Reshaping a minibinder's interface with a phosphatase

The target is a phosphatase from Actinomycetota, or possibly one domain of it.

Target sequence: MDGTIIDSEPLWLQAEIQVMAELGCHWDEQDQINCLGGPMERTEKYMQDRSGNVKPYGYFGQRLNEVMKLKFVKDLELIPNALELIKKSKEAGLKTALVTASGRELMNSALTRFPENSFDIAISRDDVANSKPHPEPYLMAAERLKVKIDECLVLEDSMTGVRAGLDSGAQVVAISHIISIANEENLRVISNLSEITFKQLVEWYPFLDRAVRHDR

Starting minibinder sequence: MKFDKVFGSDASGDGAWLEVQRIRRTKKGFRRDYLQVDLPIEEGMTLDEVFEKAEKALEKIAKEIPVVFADVYVGNVYQATFTNEEEIKKVLAQ

Predicted complex (target, then binder):
């Protein structure tokens, strides 16, 4: 979700600034770099240290999530081309899923920014026992959509998500500014979502076209 | 390179890996590029031994890539971060 189909990083920075300002703490470019990407546990530790450890552990993760829910509803922007790819996929009769490492409330806030019926199902971190990089979220999506996982295409911008997709047995397109991902069977790497069209995806993955024609 | 053990579970033999990150300044702020590096581990290896192995692997990687962070995962659970504060200073100076 984040970095794949939504441009959430500017909003995460705004939330970090807001949450730290509530504690009288300034948030500069060095702080931004230290909290850019990576696991929430790293961000929690960093913000705890920056604020003098005056809040219970987990406070910042929870407070950031509360602030981000509101920002997603109000200000969230979609990654260029994401909406067109979703629309083309739906027009072609493909089943679509949103699979996110975010909690259900944040996922639902993000969904308000999409047209109705953009996704046939949505799976949050709260819906699985094992989150990414475990393959469970993608296996659950395929099961709920009643499709074969080896006839699924995963779009991911994170290494934990790419690992989850590959270990599930799906085909994976990684959307990343990665210095190096080893070319693996079932993996393609692109720099950004605007590099591909729906037609290009069908050319790379012919099962997308056969699935449409056979499963109607 | 600064090492921070954040929160972890007990060590296991279930495999380990690094998420290595480079940071670039852009018009809109900062962006990350990343690389996954598998860490071969043996059964019975302690977390401290895994971290030593991670540090050695990271020393080699840092010769080729301007590494800012390396997040350590064991059994797909986040355990620790190596931070290159000198590389952060270079990014901020650009």
């Amino acid at each position: 979700m984040d970095g794949t189909i939504i441009d959430s990083e500017p909003l995460w920075l705004q939330a970090e600034i807001q949450v730290m300002a509530e504690l009288g703490c300034h948030w500069d470019e060095q702080d931004q770099i230290n909290c850019l990407g990576g696991p929430m546990e790293r961000t929690e530790k960093y913000m705890q240290d920056r604020s003098g450890n005056v809040k219970p552990y987990g406070y910042f993760g929870q407070r950031l999530n509360e602030v981000m829910k509101l920002k997603f509803v109000k200000d969230l922007e979609l990654i260029p081309n994401a909406l067109e790819l979703i629309k083309k996929s739906k027009e072609a009769g493909l089943k679509t899923a949103l699979v996110t490492a975010s909690g259900r409330e944040l996922m639902n806030s993000a969904l308000t920014r999409f047209p109705e019926n953009s996704f046939d199902i949505a799976i949050s971190r709260d819906d699985v026992a094992n989150s990414k990089p475990h393959p469970e979220p993608y296996l659950m999506a395929a099961e709920r959509l009643k499709v074969k996982i080896d006839e699924c295409l995963v779009l991911e911008d994170s290494m934990t998500g790419v690992r989850a997709g590959l270990d599930s047995g799906a085909q994976v397109v990684a959307i990343s500014h990665i210095i190096s991902i080893a070319n693996e069977e079932n993996l393609r790497v692109i720099s950004n979502l605007s590099e591909i069209t729906f037609k290009q995806l069908v050319e790379w993955y012919p099962f997308l076209d056969r699935a449409v024609r056979h499963d109607r | 390179m600064k090492f921070d053990k954040v929160f972890g579970s007990d060590a296991s033999g279930d495999g380990a890996w690094l998420e290595v990150q480079r940071i670039r300044r852009t018009k809109k702020g900062f962006r990350r590029d990343y690389l996954q590096v598998d860490l071969p581990i043996e059964e019975g290896m302690t977390l401290d031994e895994v971290f030593e192995k991670a540090e050695k692997a990271l020393e080699k990687i840092a010769k080729e890539i301007p590494v800012v962070f390396a997040d350590v995962y064991v059994g797909n659970v986040y355990q620790a971060t190596f931070t290159n504060e000198e590389e952060i200073k270079k990014v901020l100076a650009q």

All structures and binding effects described here are computed predictions, and none has been measured.

Round 1 makes three swaps in the binder: F30V, I65V and L92K. Phe30, on the third strand, lies against the target's helical Glu29, Gln32 and Ile33. Leu92, on the binder's second helix, meets target Glu29, Gln30 and Ile33, while loop residue Ile65 touches target Ile179. The predicted effect is strongly negative, and the starting design remains the parent sequence. The variant cannot be placed reliably on the target. Shrinking one hydrophobic side chain and charging another plausibly spoils the cover around target Ile33, though no swap can be blamed alone.

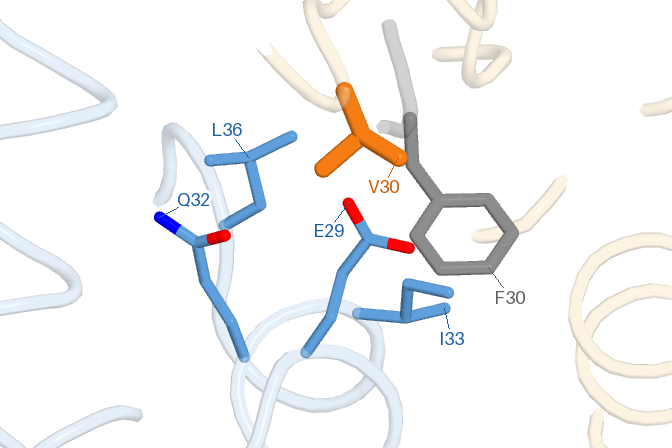
F30V beside target Glu29, Gln32, Ile33 and Leu36, with the old side chain in gray, the new one in orange and target residues in blue. Here and below, any dashes link polar atoms that lie close in one sampled model; the text counts only contacts that most of the models share.

Round 2 tries V6L in a binder loop, where valine rests against target Glu41 and Lys45. The predicted effect is neutral, and the swap is not kept. Leucine finds no lasting partner, which suggests that the valine's contacts contribute little.

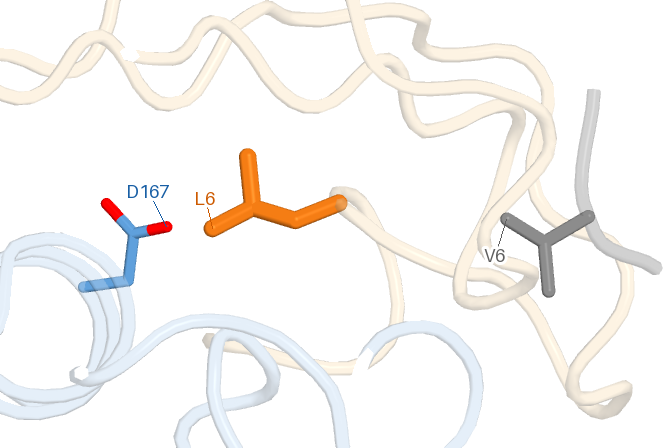
V6L with target Asp167, the old binder laid onto the new pose.

Round 3 replaces the same valine, beside target Glu41 and Lys45, with a long, charged residue through V6R. Again the predicted effect is neutral. Arginine could in principle pair with the glutamate, but it makes no persistent contact, and the parent sequence stands.

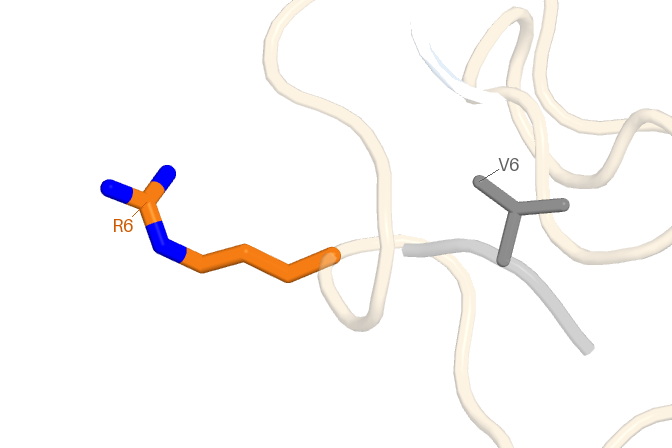
V6R with the old binder laid onto the new pose and no target residue close enough to draw.

Round 4 makes E19L on the binder's second strand, where glutamate only grazes target Gly38, Met159 and Thr160. This swap is neutral in the prediction and is set aside. Leucine settles against target Met159, a suitable hydrophobic partner. Among other shifts, binder Asp4 gains a salt bridge to target Lys45, while binder Tyr34 loses its hydrogen bond to the backbone of target Asp157. The gains and losses may cancel, or all may be minor.

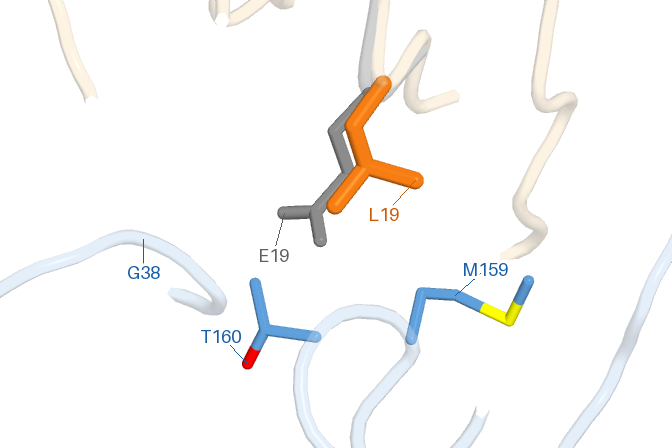
E19L among target Gly38, Met159 and Thr160.

In round 5, Q36N shortens a third-strand binder residue that touches target Met159. With a neutral predicted effect, the parent sequence is unchanged. Asparagine still reaches the methionine, but binder Tyr34 gives up its hydrogen bonds to the backbone of target Asp157 and Ser158. Those bonds therefore look dispensable.

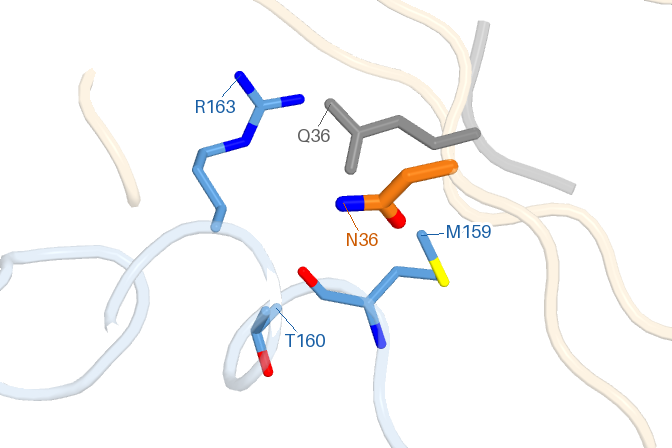
Q36N near target Met159, Thr160 and Arg163.

Round 6 combines D33M, F69W and L92Y. Binder Asp33 touches target His177 and Ile178. Binder Phe69, on the fourth strand, sits against target Ile33, Asn34 and Arg42, and binder Leu92 meets target Glu29, Gln30 and Ile33. Together the swaps have a strongly negative predicted effect and are dropped. The new methionine reaches target Ile179, the tryptophan adds target Leu36, and the tyrosine loses target Ile33. Larger rings may fit poorly around that isoleucine, but the individual effects cannot be separated.

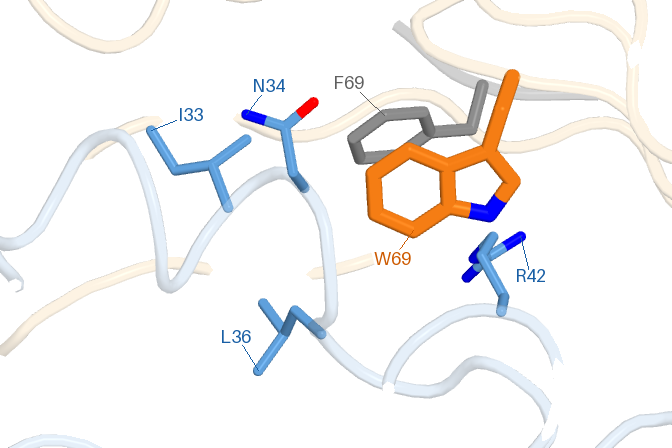
F69W with target Ile33, Asn34, Leu36 and Arg42.

Round 7 tests Y78I on the binder's fifth strand, where tyrosine lies across target Pro39 and Glu41. The predicted effect is negative, so the tyrosine stays. Isoleucine holds on to the proline but loses the glutamate, probably because a short, branched side chain cannot span what the flat ring covers. Binder Tyr34 also loses its bonds to the target backbone, but that carried no evident cost in round 5.

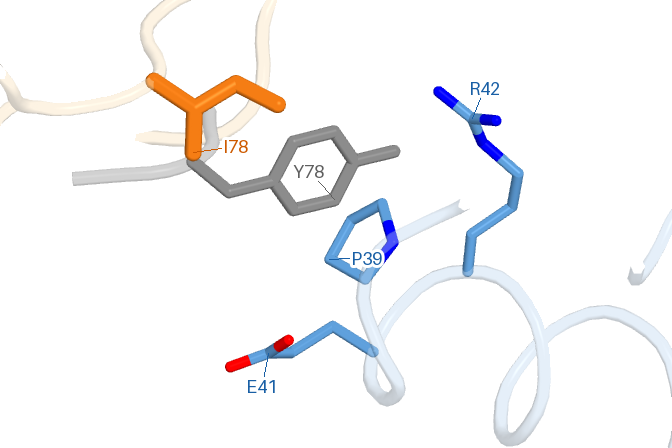
Y78I beside target Pro39, Glu41 and Arg42.

Round 8 brings together F7Y, E19W and F30V. The binder's loop residue Phe7 skims target Glu41 and Tyr57, its Glu19 skims target Gly38, Met159 and Thr160, and its Phe30 covers target Glu29, Gln32 and Ile33. A strongly negative predicted effect rules the set out. No dependable binding arrangement emerges, so there are no new contacts to interpret. F30V, shared with round 1, is a suspect, although the bulky tryptophan could also interfere.

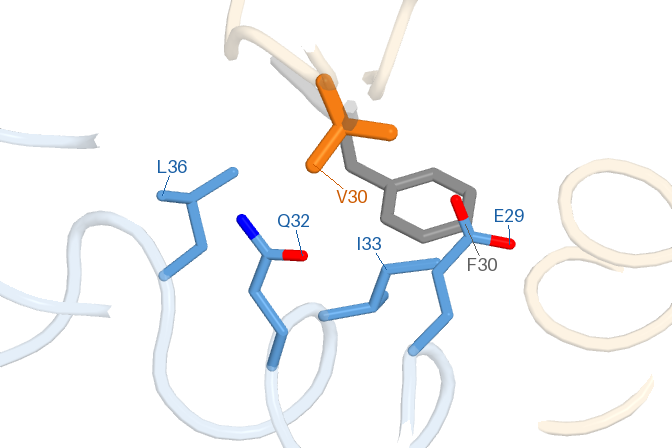
F30V with target Glu29, Gln32, Ile33 and Leu36.

Round 9 makes F7Q, I23T and F30V. Besides the same two binder phenylalanines, it alters Ile23, a second-strand residue touching target Ile33 and Leu36. Here too the predicted effect is strongly negative, and nothing is kept. Binder Gln7 has no stable partner, Thr23 only brushes target Ile33, and Val30 meets target Gln32 and Leu36 while losing Glu29 and Ile33. Poorer burial of target Ile33 is a likely cause, though F30V has not been tested alone.

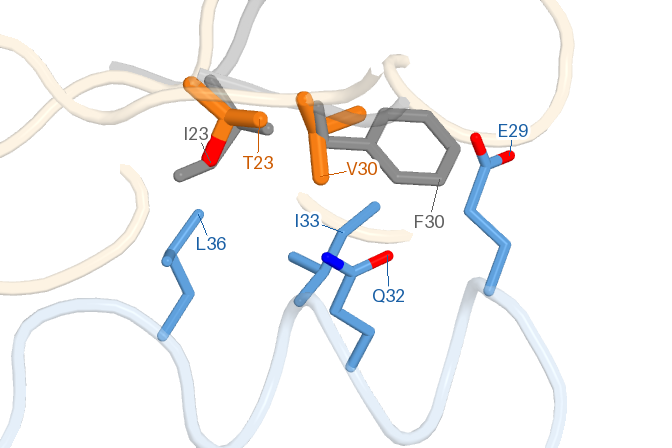
F30V and I23T near target Glu29, Gln32, Ile33 and Leu36.

Round 10 uses F30L alone to replace the ring lying on target Glu29, Gln32 and Ile33. The predicted effect is neutral, and the parent sequence retains phenylalanine. Leucine preserves the same contacts, while binder Arg24 and Tyr34 gain hydrogen bonds to target His177 and Ser176, respectively. An aromatic ring thus seems unnecessary here. Reach may matter more, since leucine extends one carbon farther than valine.

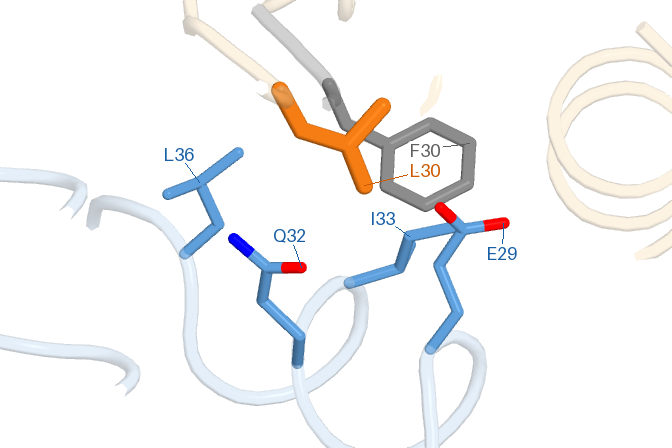
F30L beside target Glu29, Gln32, Ile33 and Leu36.

Round 11 combines E19N, D33S and N76Y. Binder Glu19 lies loosely by target Gly38, Met159 and Thr160, binder Asp33 touches target His177 and Ile178, and Asn76, in a binder loop, touches target Pro133. The predicted effect is positive, and all three swaps enter the parent sequence.

The new Tyr76 spreads over target Pro133, His134, Pro135 and Asp167, and hydrogen-bonds to that aspartate. Binder Asn19 rests on target Met159, while Ser33 makes only faint contact with target His177. Elsewhere, binder Asp4 pairs with target Lys45. The tyrosine is an appealing explanation, because aromatic rings fit well against prolines and a hydroxyl can donate a hydrogen bond to a carboxylate. The result, however, belongs to the three swaps together.

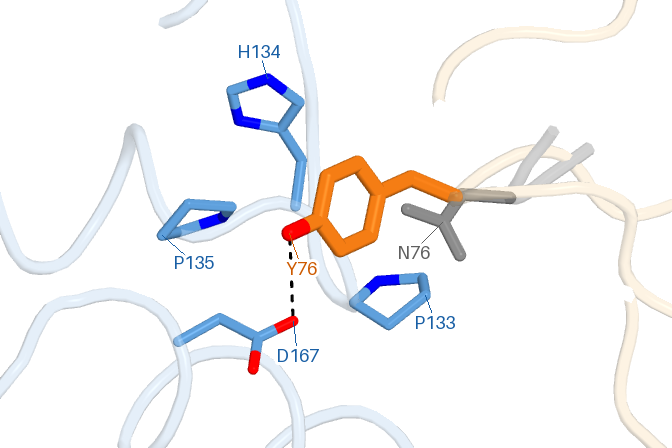
N76Y with target Pro133, His134, Pro135 and Asp167.

Round 12 applies F69Y, Y73M and I88T to the new parent sequence. On the binder's fourth strand, Phe69 meets target Ile33, Asn34 and Arg42, and Tyr73 meets target Pro133. Ile88, on the binder's second helix, touches target Ile33. The combination is strongly negative in its predicted effect and is discarded. Binder Tyr69 hydrogen-bonds to target Arg42 and the backbone of target Leu36 and Gly38, but leaves Ile33 and Asn34. Binder Thr88 scarcely reaches target Ile33, while Met73 keeps the proline contact. The new hydrogen bonds apparently cannot make up for lost hydrophobic packing, though each swap's share is unknown.

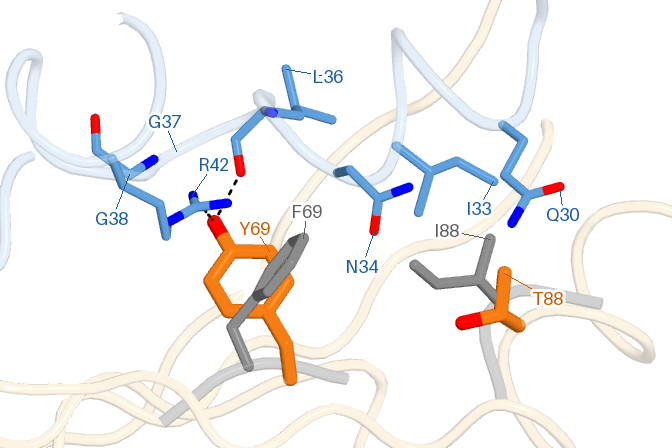
F69Y and I88T among target Gln30, Ile33, Asn34, Leu36, Gly37, Gly38 and Arg42.

Round 13 makes R32T on the binder's third strand, where arginine lies against the target's loop residues Leu36 and Gly37. This swap has a positive predicted effect and joins the parent sequence. Threonine itself only grazes target Leu36. However, binder Gln21 gains a hydrogen bond to target Arg42, and binder Tyr34 gains one to the backbone of target Gly37. Removing a long side chain may let these neighbors settle against the target, and it may also ease charge repulsion near target Arg42.

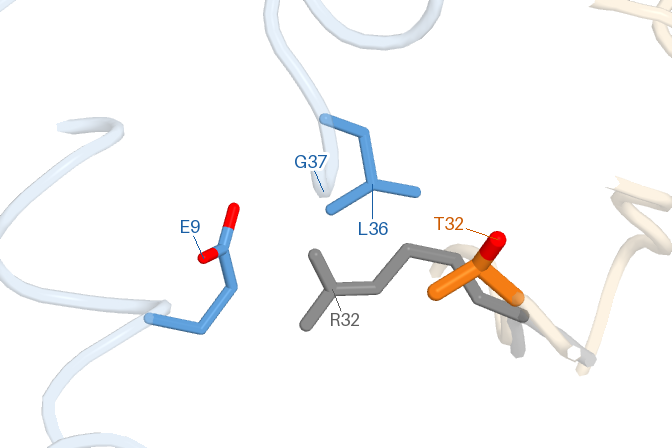
R32T near target Glu9, Leu36 and Gly37.

Round 14 tries T81L on the binder's fifth strand, where threonine touches target Arg42. The predicted effect is neutral, so threonine remains. Leucine keeps the same partner, while binder Trp17 and Asn19 lose target Met159 and Trp17 picks up target Arg163. The extra hydrophobic bulk seems to offer little beside Arg42.

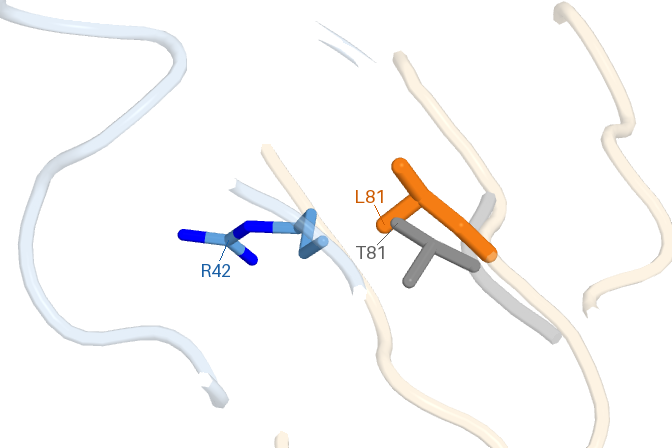
T81L beside target Arg42.

Round 15 introduces S33E, A57V and Y76G. Neither binder Ser33 nor Ala57, in the first helix, has a regular target partner, whereas Tyr76 covers target Pro133, His134 and Pro135 and bonds to Asp167. The predicted effect is negative, and the parent sequence stands. Binder Glu33 reaches target His177, but Val57 and Gly76 make no lasting contact. Binder Tyr73 also loses target Pro133, and binder Gln21 and Gln36 lose hydrogen bonds to target Leu36 and Arg163. Loss of the tyrosine is the likeliest cause, consistent with round 11, although the other swaps may contribute.

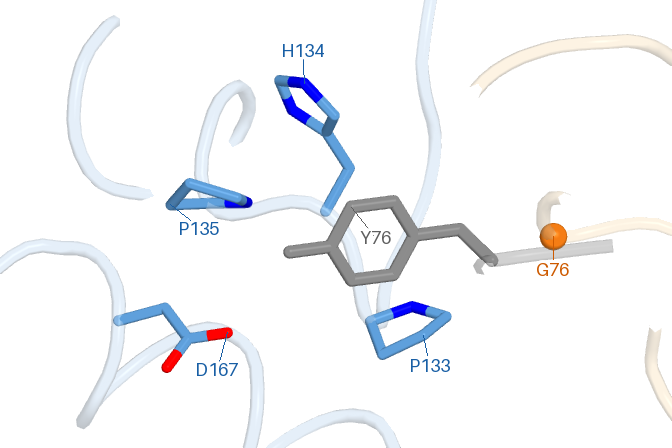
Y76G with target Pro133, His134, Pro135 and Asp167.

The best design overall comes from round 13 and carries E19N, R32T, D33S and N76Y. Relative to the starting design, their combined predicted effect is strongly positive, and the interface is modelled with confidence.

Final minibinder sequence: MKFDKVFGSDASGDGAWLNVQRIRRTKKGFRTSYLQVDLPIEEGMTLDEVFEKAEKALEKIAKEIPVVFADVYVGYVYQATFTNEEEIKKVLAQ

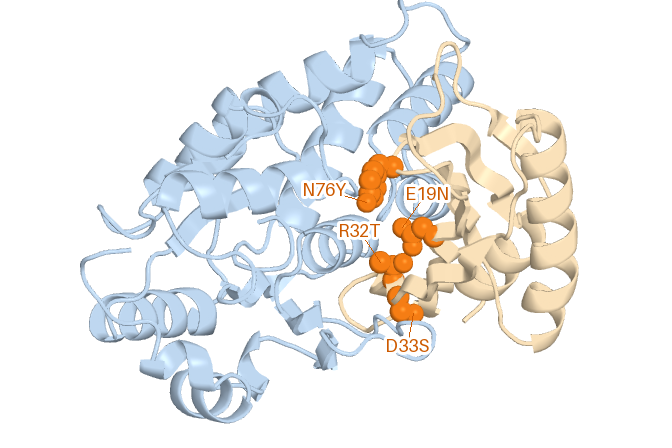
The whole final complex, with the target in pale blue, the binder in pale orange and side chains that differ from the start as orange spheres.

Against this target, the predictions favor a well-fitted hydrophobic cover over Ile33 and its helical neighbors, supplied by binder Phe30, Phe69, Ile88, Val91 and Leu92, with Ile23 nearby on target Leu36. Leucine serves about as well as phenylalanine at binder position 30. Every strongly negative round puts smaller, more polar or bulkier residues into this cluster, although always as part of a combination.

They also favor tyrosine beside the target's prolines: binder Tyr78 across target Pro39 and Glu41 and, on evidence from combined swaps, binder Tyr76 across target Pro133 to Pro135 with a hydrogen bond to Asp167. At binder position 32, small, uncharged threonine is preferred to arginine. Salt bridges from binder Asp4, Arg25 and Asp71 to target Lys45, Glu29 and Arg42, respectively, accompany this packing, though no swap tests them directly. The single swaps at binder positions 6, 19, 36 and 81 change little. What the predictions advise against is trimming the tyrosines at 76 and 78 or uncovering target Ile33, even in exchange for new hydrogen bonds.